A minibinder against a Desulfobacterales dUTPase

The target is deoxyuridine 5'-triphosphate nucleotidohydrolase from Desulfobacterales, possibly a single domain of it: MVLNQESIREYIKQTPPLVEGMNDPDTQIQPNGVDMTLDKIFSFKGTGQIDFSNQKRVLPQKNVLEFDSNGCLNLKPGAYAVTFKEIVNLPDHLMALGRPRSSLIRMGASIITAVWDAGYSGRSEALLTVQHSEGVCIFENARLLQLVFFQLTGKTEGYNGIYQGENLS

The starting design is a helical minibinder of 72 residues: GETPLDVAKRALRHAEAQGVTSASTAKFLLNYHFFKYRERDGLEPESVEREYDEFMQYVVDEFRAQQAAKAQ

Here is the predicted structure of the unmutated complex.
């Protein structure tokens, strides 16, 4: 089952709240999801490694990009890491998926996400791709991603990965 | 200040206050409280991975013991 706005608002009233740290909940809480806002954008440096066991896993370095005096980042085509301001706290019976806001797609950019596993708590990270050759301008606090919340068929073993609680503010 | 053990005990108290009966929910509560602890002190996940693993095991073991005692 996908959570509607009423269910999302009820989960936000709980402790831990489903989503916290929203600047404007009335705007960010959508009919069937929550809009996540930009925290930081990073460029990648170096190569990465990935294997089956994560024993050889090496992540590339990331360099934070600075907003200009107008509060904007003018991004050339490329791959970027992006973090979101909001904290997501998923109980053991909810998961989430993310999709870019349609406005971002319509200007030739996108967000690619992993799955939010049940039991996850943290500030999330995603891949931002800029495919339009003329680039895009992204402002501070831009709404970039909508999370959709799914009710599992029952409680499940929670997330235990090292990225639990990722991306401190 | 607060220690990782204090965080684990707070998660167990939270579980008790909410009438939690499943280990998965108790683990979620530790995740939440440990994230808040890390954020407060500016700790990266990698810098405390051993403590996280240790106190996750502590919470699971203690929660299961408390549930077993209630089943008597």

The site combines target strand residues N89, L90 and G119 to G122 with surrounding loops, which supply P16, P91 and I162 for packing and E20, D92, R123 and E157 for polar pairing. The binder lays its second helix across this surface, with its first and third helices at the margins. All structures and binding outcomes here are computed predictions, not measurements. Each round mutates the template, the best design so far, and is compared with it.

The first round is L29→F/R38→D. Binder L29 packs against target P16, while binder R38 hydrogen-bonds to the backbone of target Q164 and lies against G165 and L168. The call for this pair is that predicted binding falls steeply, and the template stays. No reliable bound structure emerges. A larger ring may crowd P16, or the aspartate may sit poorly near target E166, but the two effects cannot be separated.

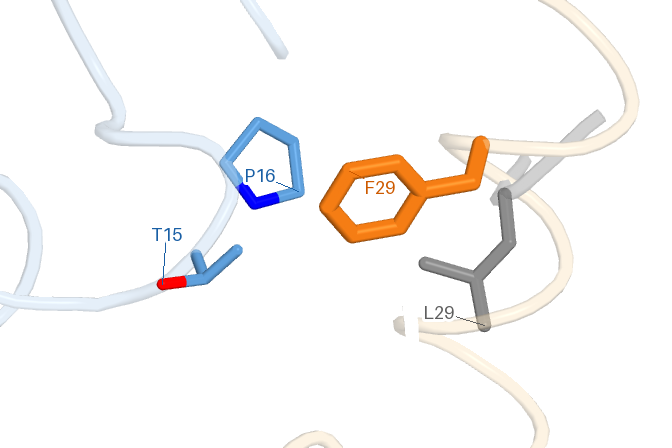
L29→F beside target T15 and P16, with the old side chain gray, the new one orange and target residues blue. Dashes in these pictures mark polar contacts in a single prediction; the text counts only contacts that most of the models share.

Round two is F28→Y/F35→L/L43→M. Binder F28 nestles among target P16, N89, L90, P91 and G119; F35 covers I87, S121, G122 and G165; and L43, in a loop, grazes L168. In the model, these mutations render the binder far less sticky, and they are discarded. The complex has no dependable arrangement. Altering both well-packed rings is the likely cause, although the loop mutation could contribute.

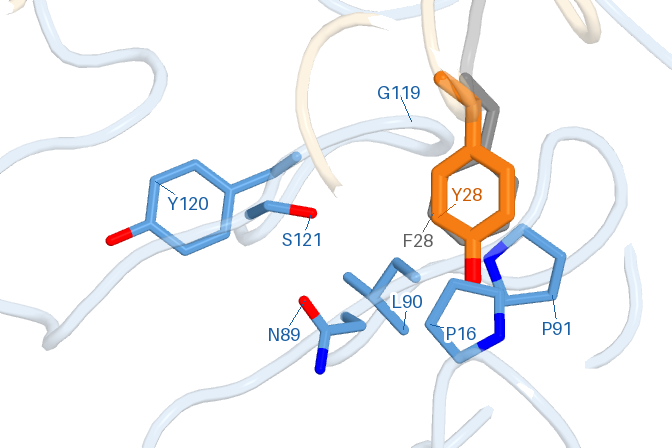
F28→Y among target P16, N89, L90, P91 and G119.

Round three is Q18→H, in the first helix, where the glutamine hydrogen-bonds to the backbone of target T15. Here the mutation sharply lowers predicted binding, so Q18 remains. The variant cannot be placed with confidence. Histidine can also donate a hydrogen bond, but its stiff ring may miss a backbone group that the flexible amide reaches.

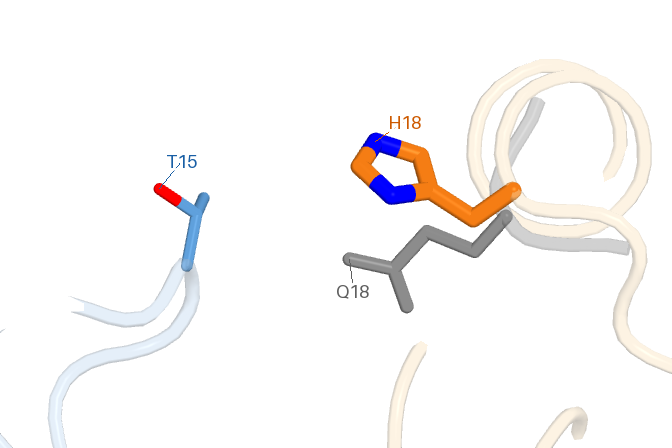
Q18→H next to target T15.

Round four is E44→A, at a binder loop residue that only brushes target L168. The call is a large drop in predicted binding, leaving the template unchanged. No convincing complex forms, and so faint a contact does not explain why.

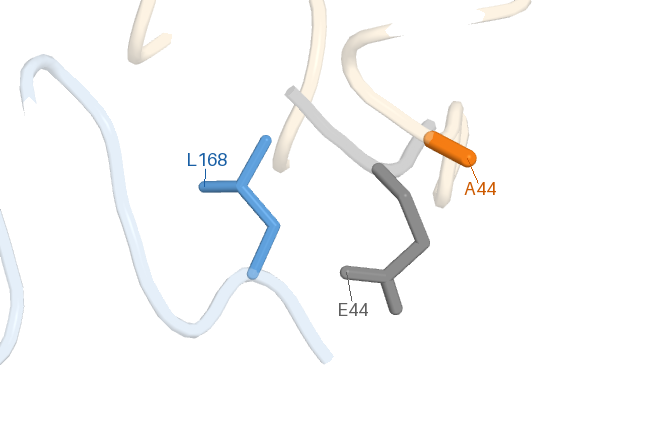
E44→A near target L168.

Round five, F35→M/E44→Q, combines the binder ring over target I87, S121, G122 and G165 with the loop residue beside L168. The pair renders the binder less sticky in the model and is set aside. M35 keeps I87, S121 and G165 and reaches L168, but leaves G122; Q44 skims target S169. Binder Y32 picks up target P17, while binder N31 loses its hydrogen bond to the G119 backbone. A flexible methionine probably covers this patch less well than a flat ring, though Q44 may share responsibility.

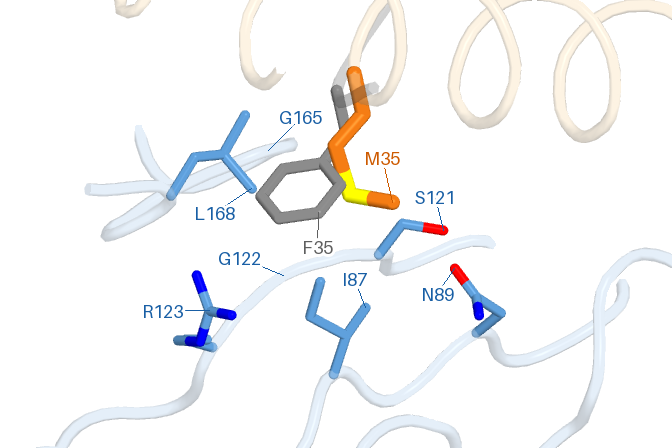
F35→M with target I87, S121, G122, G165 and L168.

Round six, F35→V, changes only the ring that lies on target I87, S121, G122 and G165. Here valine greatly lowers predicted binding, and F35 is retained. No trustworthy placement is found. Short, branched valine presumably cannot span the patch and also suits a helix less well, so being nonpolar appears insufficient.

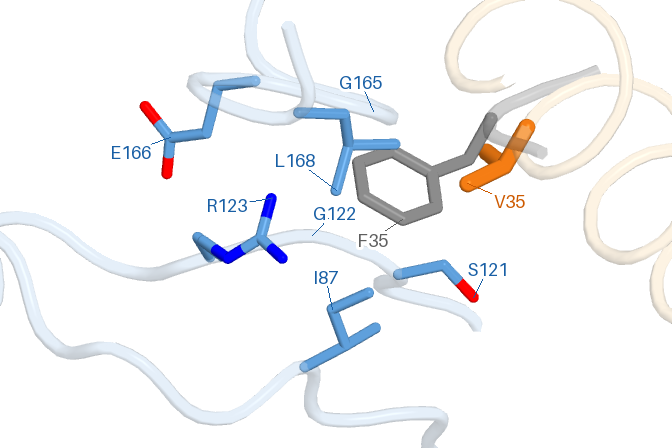
F35→V facing target I87, S121, G122 and G165.

Round seven is F28→Y/F35→L, changing the rings over target P16 and P91 and over I87 and G122, this time with L43 intact. The call is that predicted binding is far down, and the template stands. The bound arrangement is again uncertain, so the loss in round two does not require L43→M. The tyrosine hydroxyl may lack room or a partner, and leucine offers less surface than phenylalanine, but neither is tested alone.

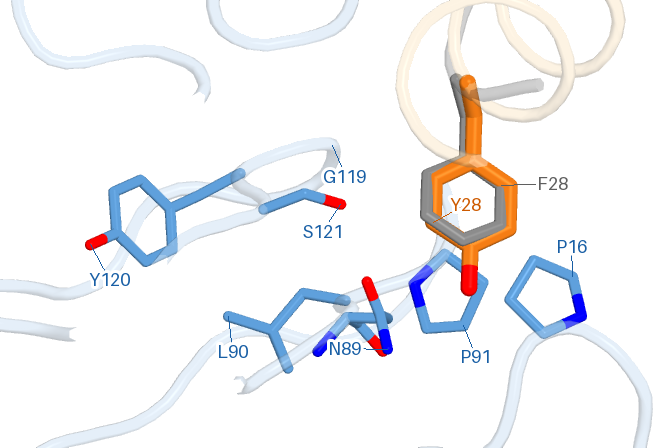
F28→Y against target P16, N89, L90, P91 and G119.

Round eight is R38→V, replacing the arginine that bonds to the target Q164 backbone and rests on G165 and L168. The mutation leaves the modelled binder about as sticky as before and is not adopted. V38 makes no lasting contact, but binder F34, P45 and Y52 now pack against target I162, Y163 and G161, respectively. These gains may offset the loss. The arginine seems dispensable, which suggests that round one suffers from the aspartate, from F29, or from both.

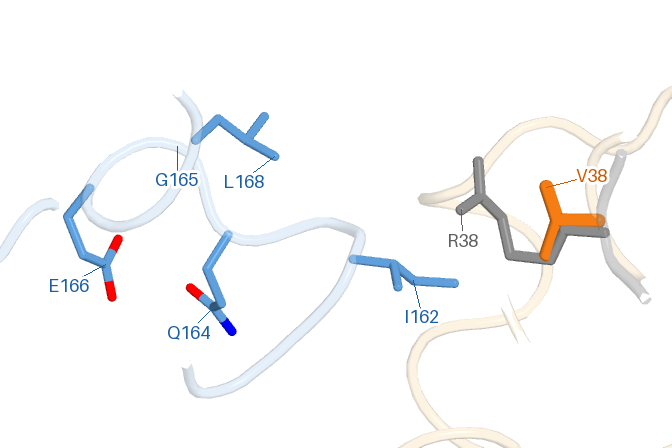
R38→V near target I162, Q164, G165 and L168.

Round nine is Y32→R, at a second-helix tyrosine lying against target P16 and N89. Here arginine lowers predicted binding severely, and Y32 stays. No credible complex results. Aromatic rings pack well against proline, and a flexible, charged chain is probably a poor substitute for that face.

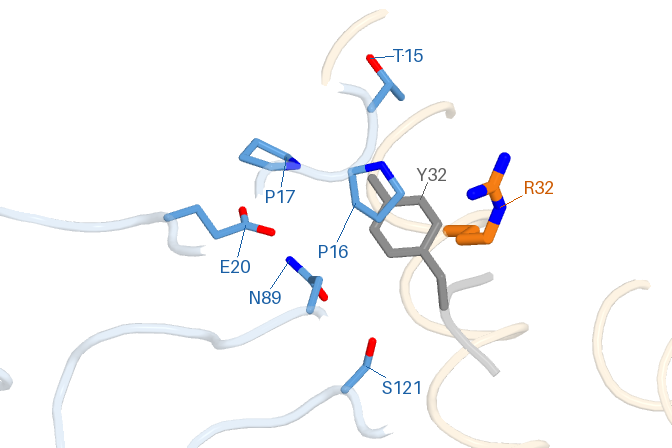
Y32→R beside target P16, E20 and N89.

Round ten is K36→H, where the binder lysine forms a salt bridge with target E20. The call is that predicted binding is up, and this variant becomes the template. H36 hydrogen-bonds to E20, and binder P45 gains packing against target E166. An exposed salt bridge often contributes little, and the less flexible histidine may hold the same partner at a smaller cost in lost motion.

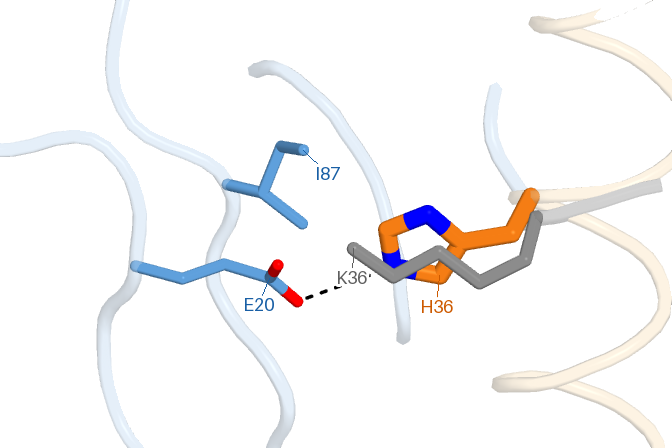
K36→H with target E20 and I87.

Round eleven is T25→S/L30→F. Binder T25 hydrogen-bonds to target D92 through both backbone and side chain, while L30 has no persistent target contact. Together the mutations render the binder stickier in the prediction, and both are carried forward. S25 preserves the bonds to D92, and F30 also stays off the target. Binder S22 trades its hydrogen bond with target K155 for one with D92, and binder R38 gains a salt bridge to target E166. A subtle reseating of the helix could account for this, but neither mutation can be credited alone.

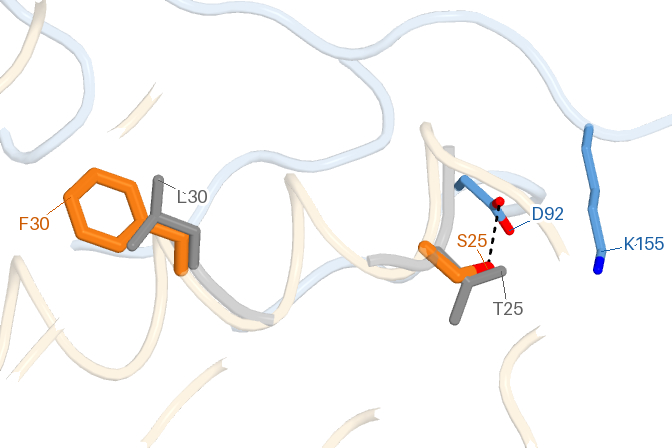
T25→S/L30→F, with target D92 and K155.

Round twelve is H14→L/Y32→L/E49→V. Binder H14 bonds to the target T15 backbone and packs against T15 and P16; Y32 lies on P16 and N89; and E49, in the third helix, touches I162. Here the mutations lower predicted binding heavily, and none is kept. The model settles on no clear complex. Losing the Y32 ring would fit round nine, but the lost histidine bond or a valine in the third helix could also matter.

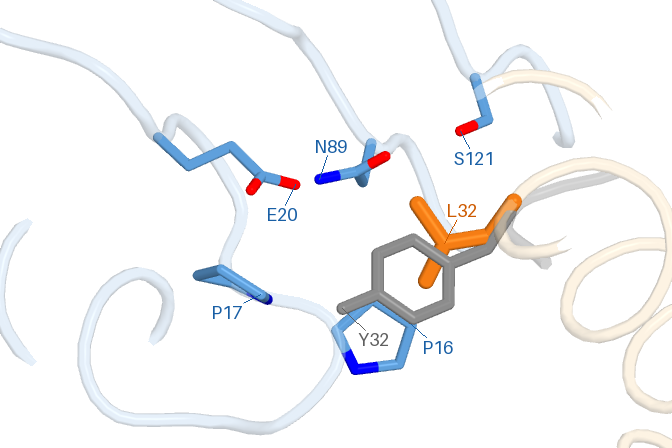
Y32→L laid onto the earlier design's pose, with target P16, P17, N89 and S121.

Round thirteen is S22→A/D41→N/F55→Q. Binder S22, in a loop, hydrogen-bonds to target D92, whereas D41 and F55 have no regular contact with the target. The call is a rise in predicted binding, and all three enter the template. A22 merely grazes D92 and K155, while N41 and Q55 remain off the interface. Packing is lost between binder N31 and target Q164, F35 and G165, and E39 and R123. The contacts do not explain the gain, which may arise within the binder itself.

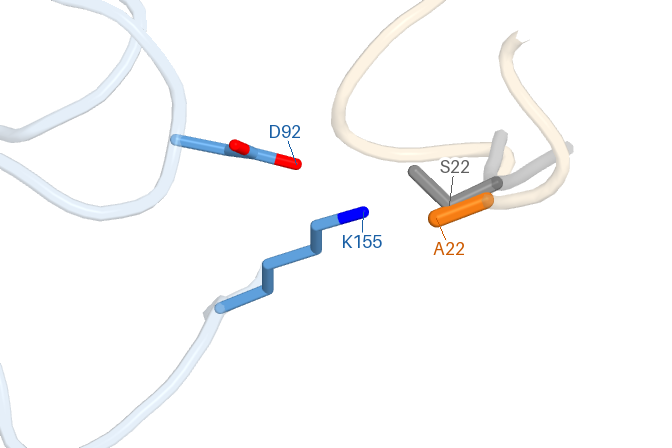
S22→A near target D92 and K155.

Round fourteen is K27→R/P45→S. Binder K27 forms a salt bridge with target E157 and both bonds to and packs against N160; P45 lightly touches I162 and Y163. The pair renders the modelled binder neither clearly more nor less sticky, so the template is unchanged. R27 keeps the salt bridge but gives up N160, and S45 hydrogen-bonds to target E166. Binder N31 and F35 recover their packing on Q164 and G165, but binder E46 comes close to the like-charged E166. Gains and losses plausibly cancel.

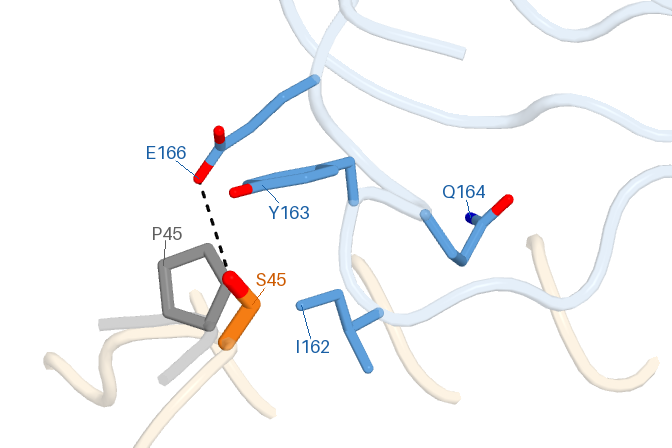
P45→S beside target I162, Y163 and E166.

Round fifteen is S24→D/E39→A/R64→I. Binder S24 hydrogen-bonds to target D92 and packs against D92 and E157; E39 forms a salt bridge with target R123; and R64 just reaches E157. Here the mutations lower predicted binding drastically and are dropped. No well-defined complex remains. An aspartate between two target acids should be repelled, and alanine cannot pair with R123, though the share of each mutation is unknown.

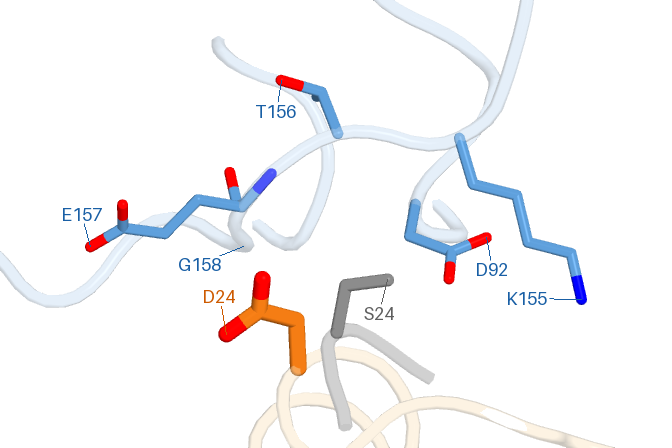
S24→D among target D92, K155 and E157.

The best design comes from round thirteen and carries S22→A/T25→S/L30→F/K36→H/D41→N/F55→Q. It has a confidently modelled interface and is predicted to bind far better than the start: GETPLDVAKRALRHAEAQGVTAASSAKFLFNYHFFHYRERNGLEPESVEREYDEQMQYVVDEFRAQQAAKAQ

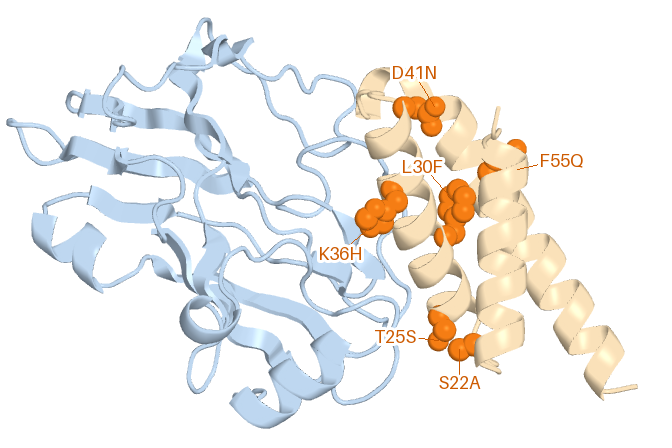
The final complex, with the target pale blue, the binder pale orange and side chains that differ from the start as orange spheres.

For this target, the predictions favor an aromatic face on the binder's second helix: F28 among target P16, L90 and P91, Y32 on P16 and N89, and F35 over I87, S121 and G122. Every variant altering one of these rings fares worse, with single mutations making the case at positions 32 and 35. Binder H14 and L29 add packing on target P16, while F34, E49 and Y52 gather around target I162.

Around that core, the predictions favor well-matched polar groups: binder Q18 and N31 for the target backbone at T15 and G119, small hydroxyl side chains at 24 and 25 for D92, a positive charge at 27 for E157, histidine at 36 for E20, and glutamate at 39 for R123. Position 38 tolerates valine. The models argue against short or charged replacements for the rings, histidine at 18, alanine at 44 and, less certainly, an acid facing target D92 and E157.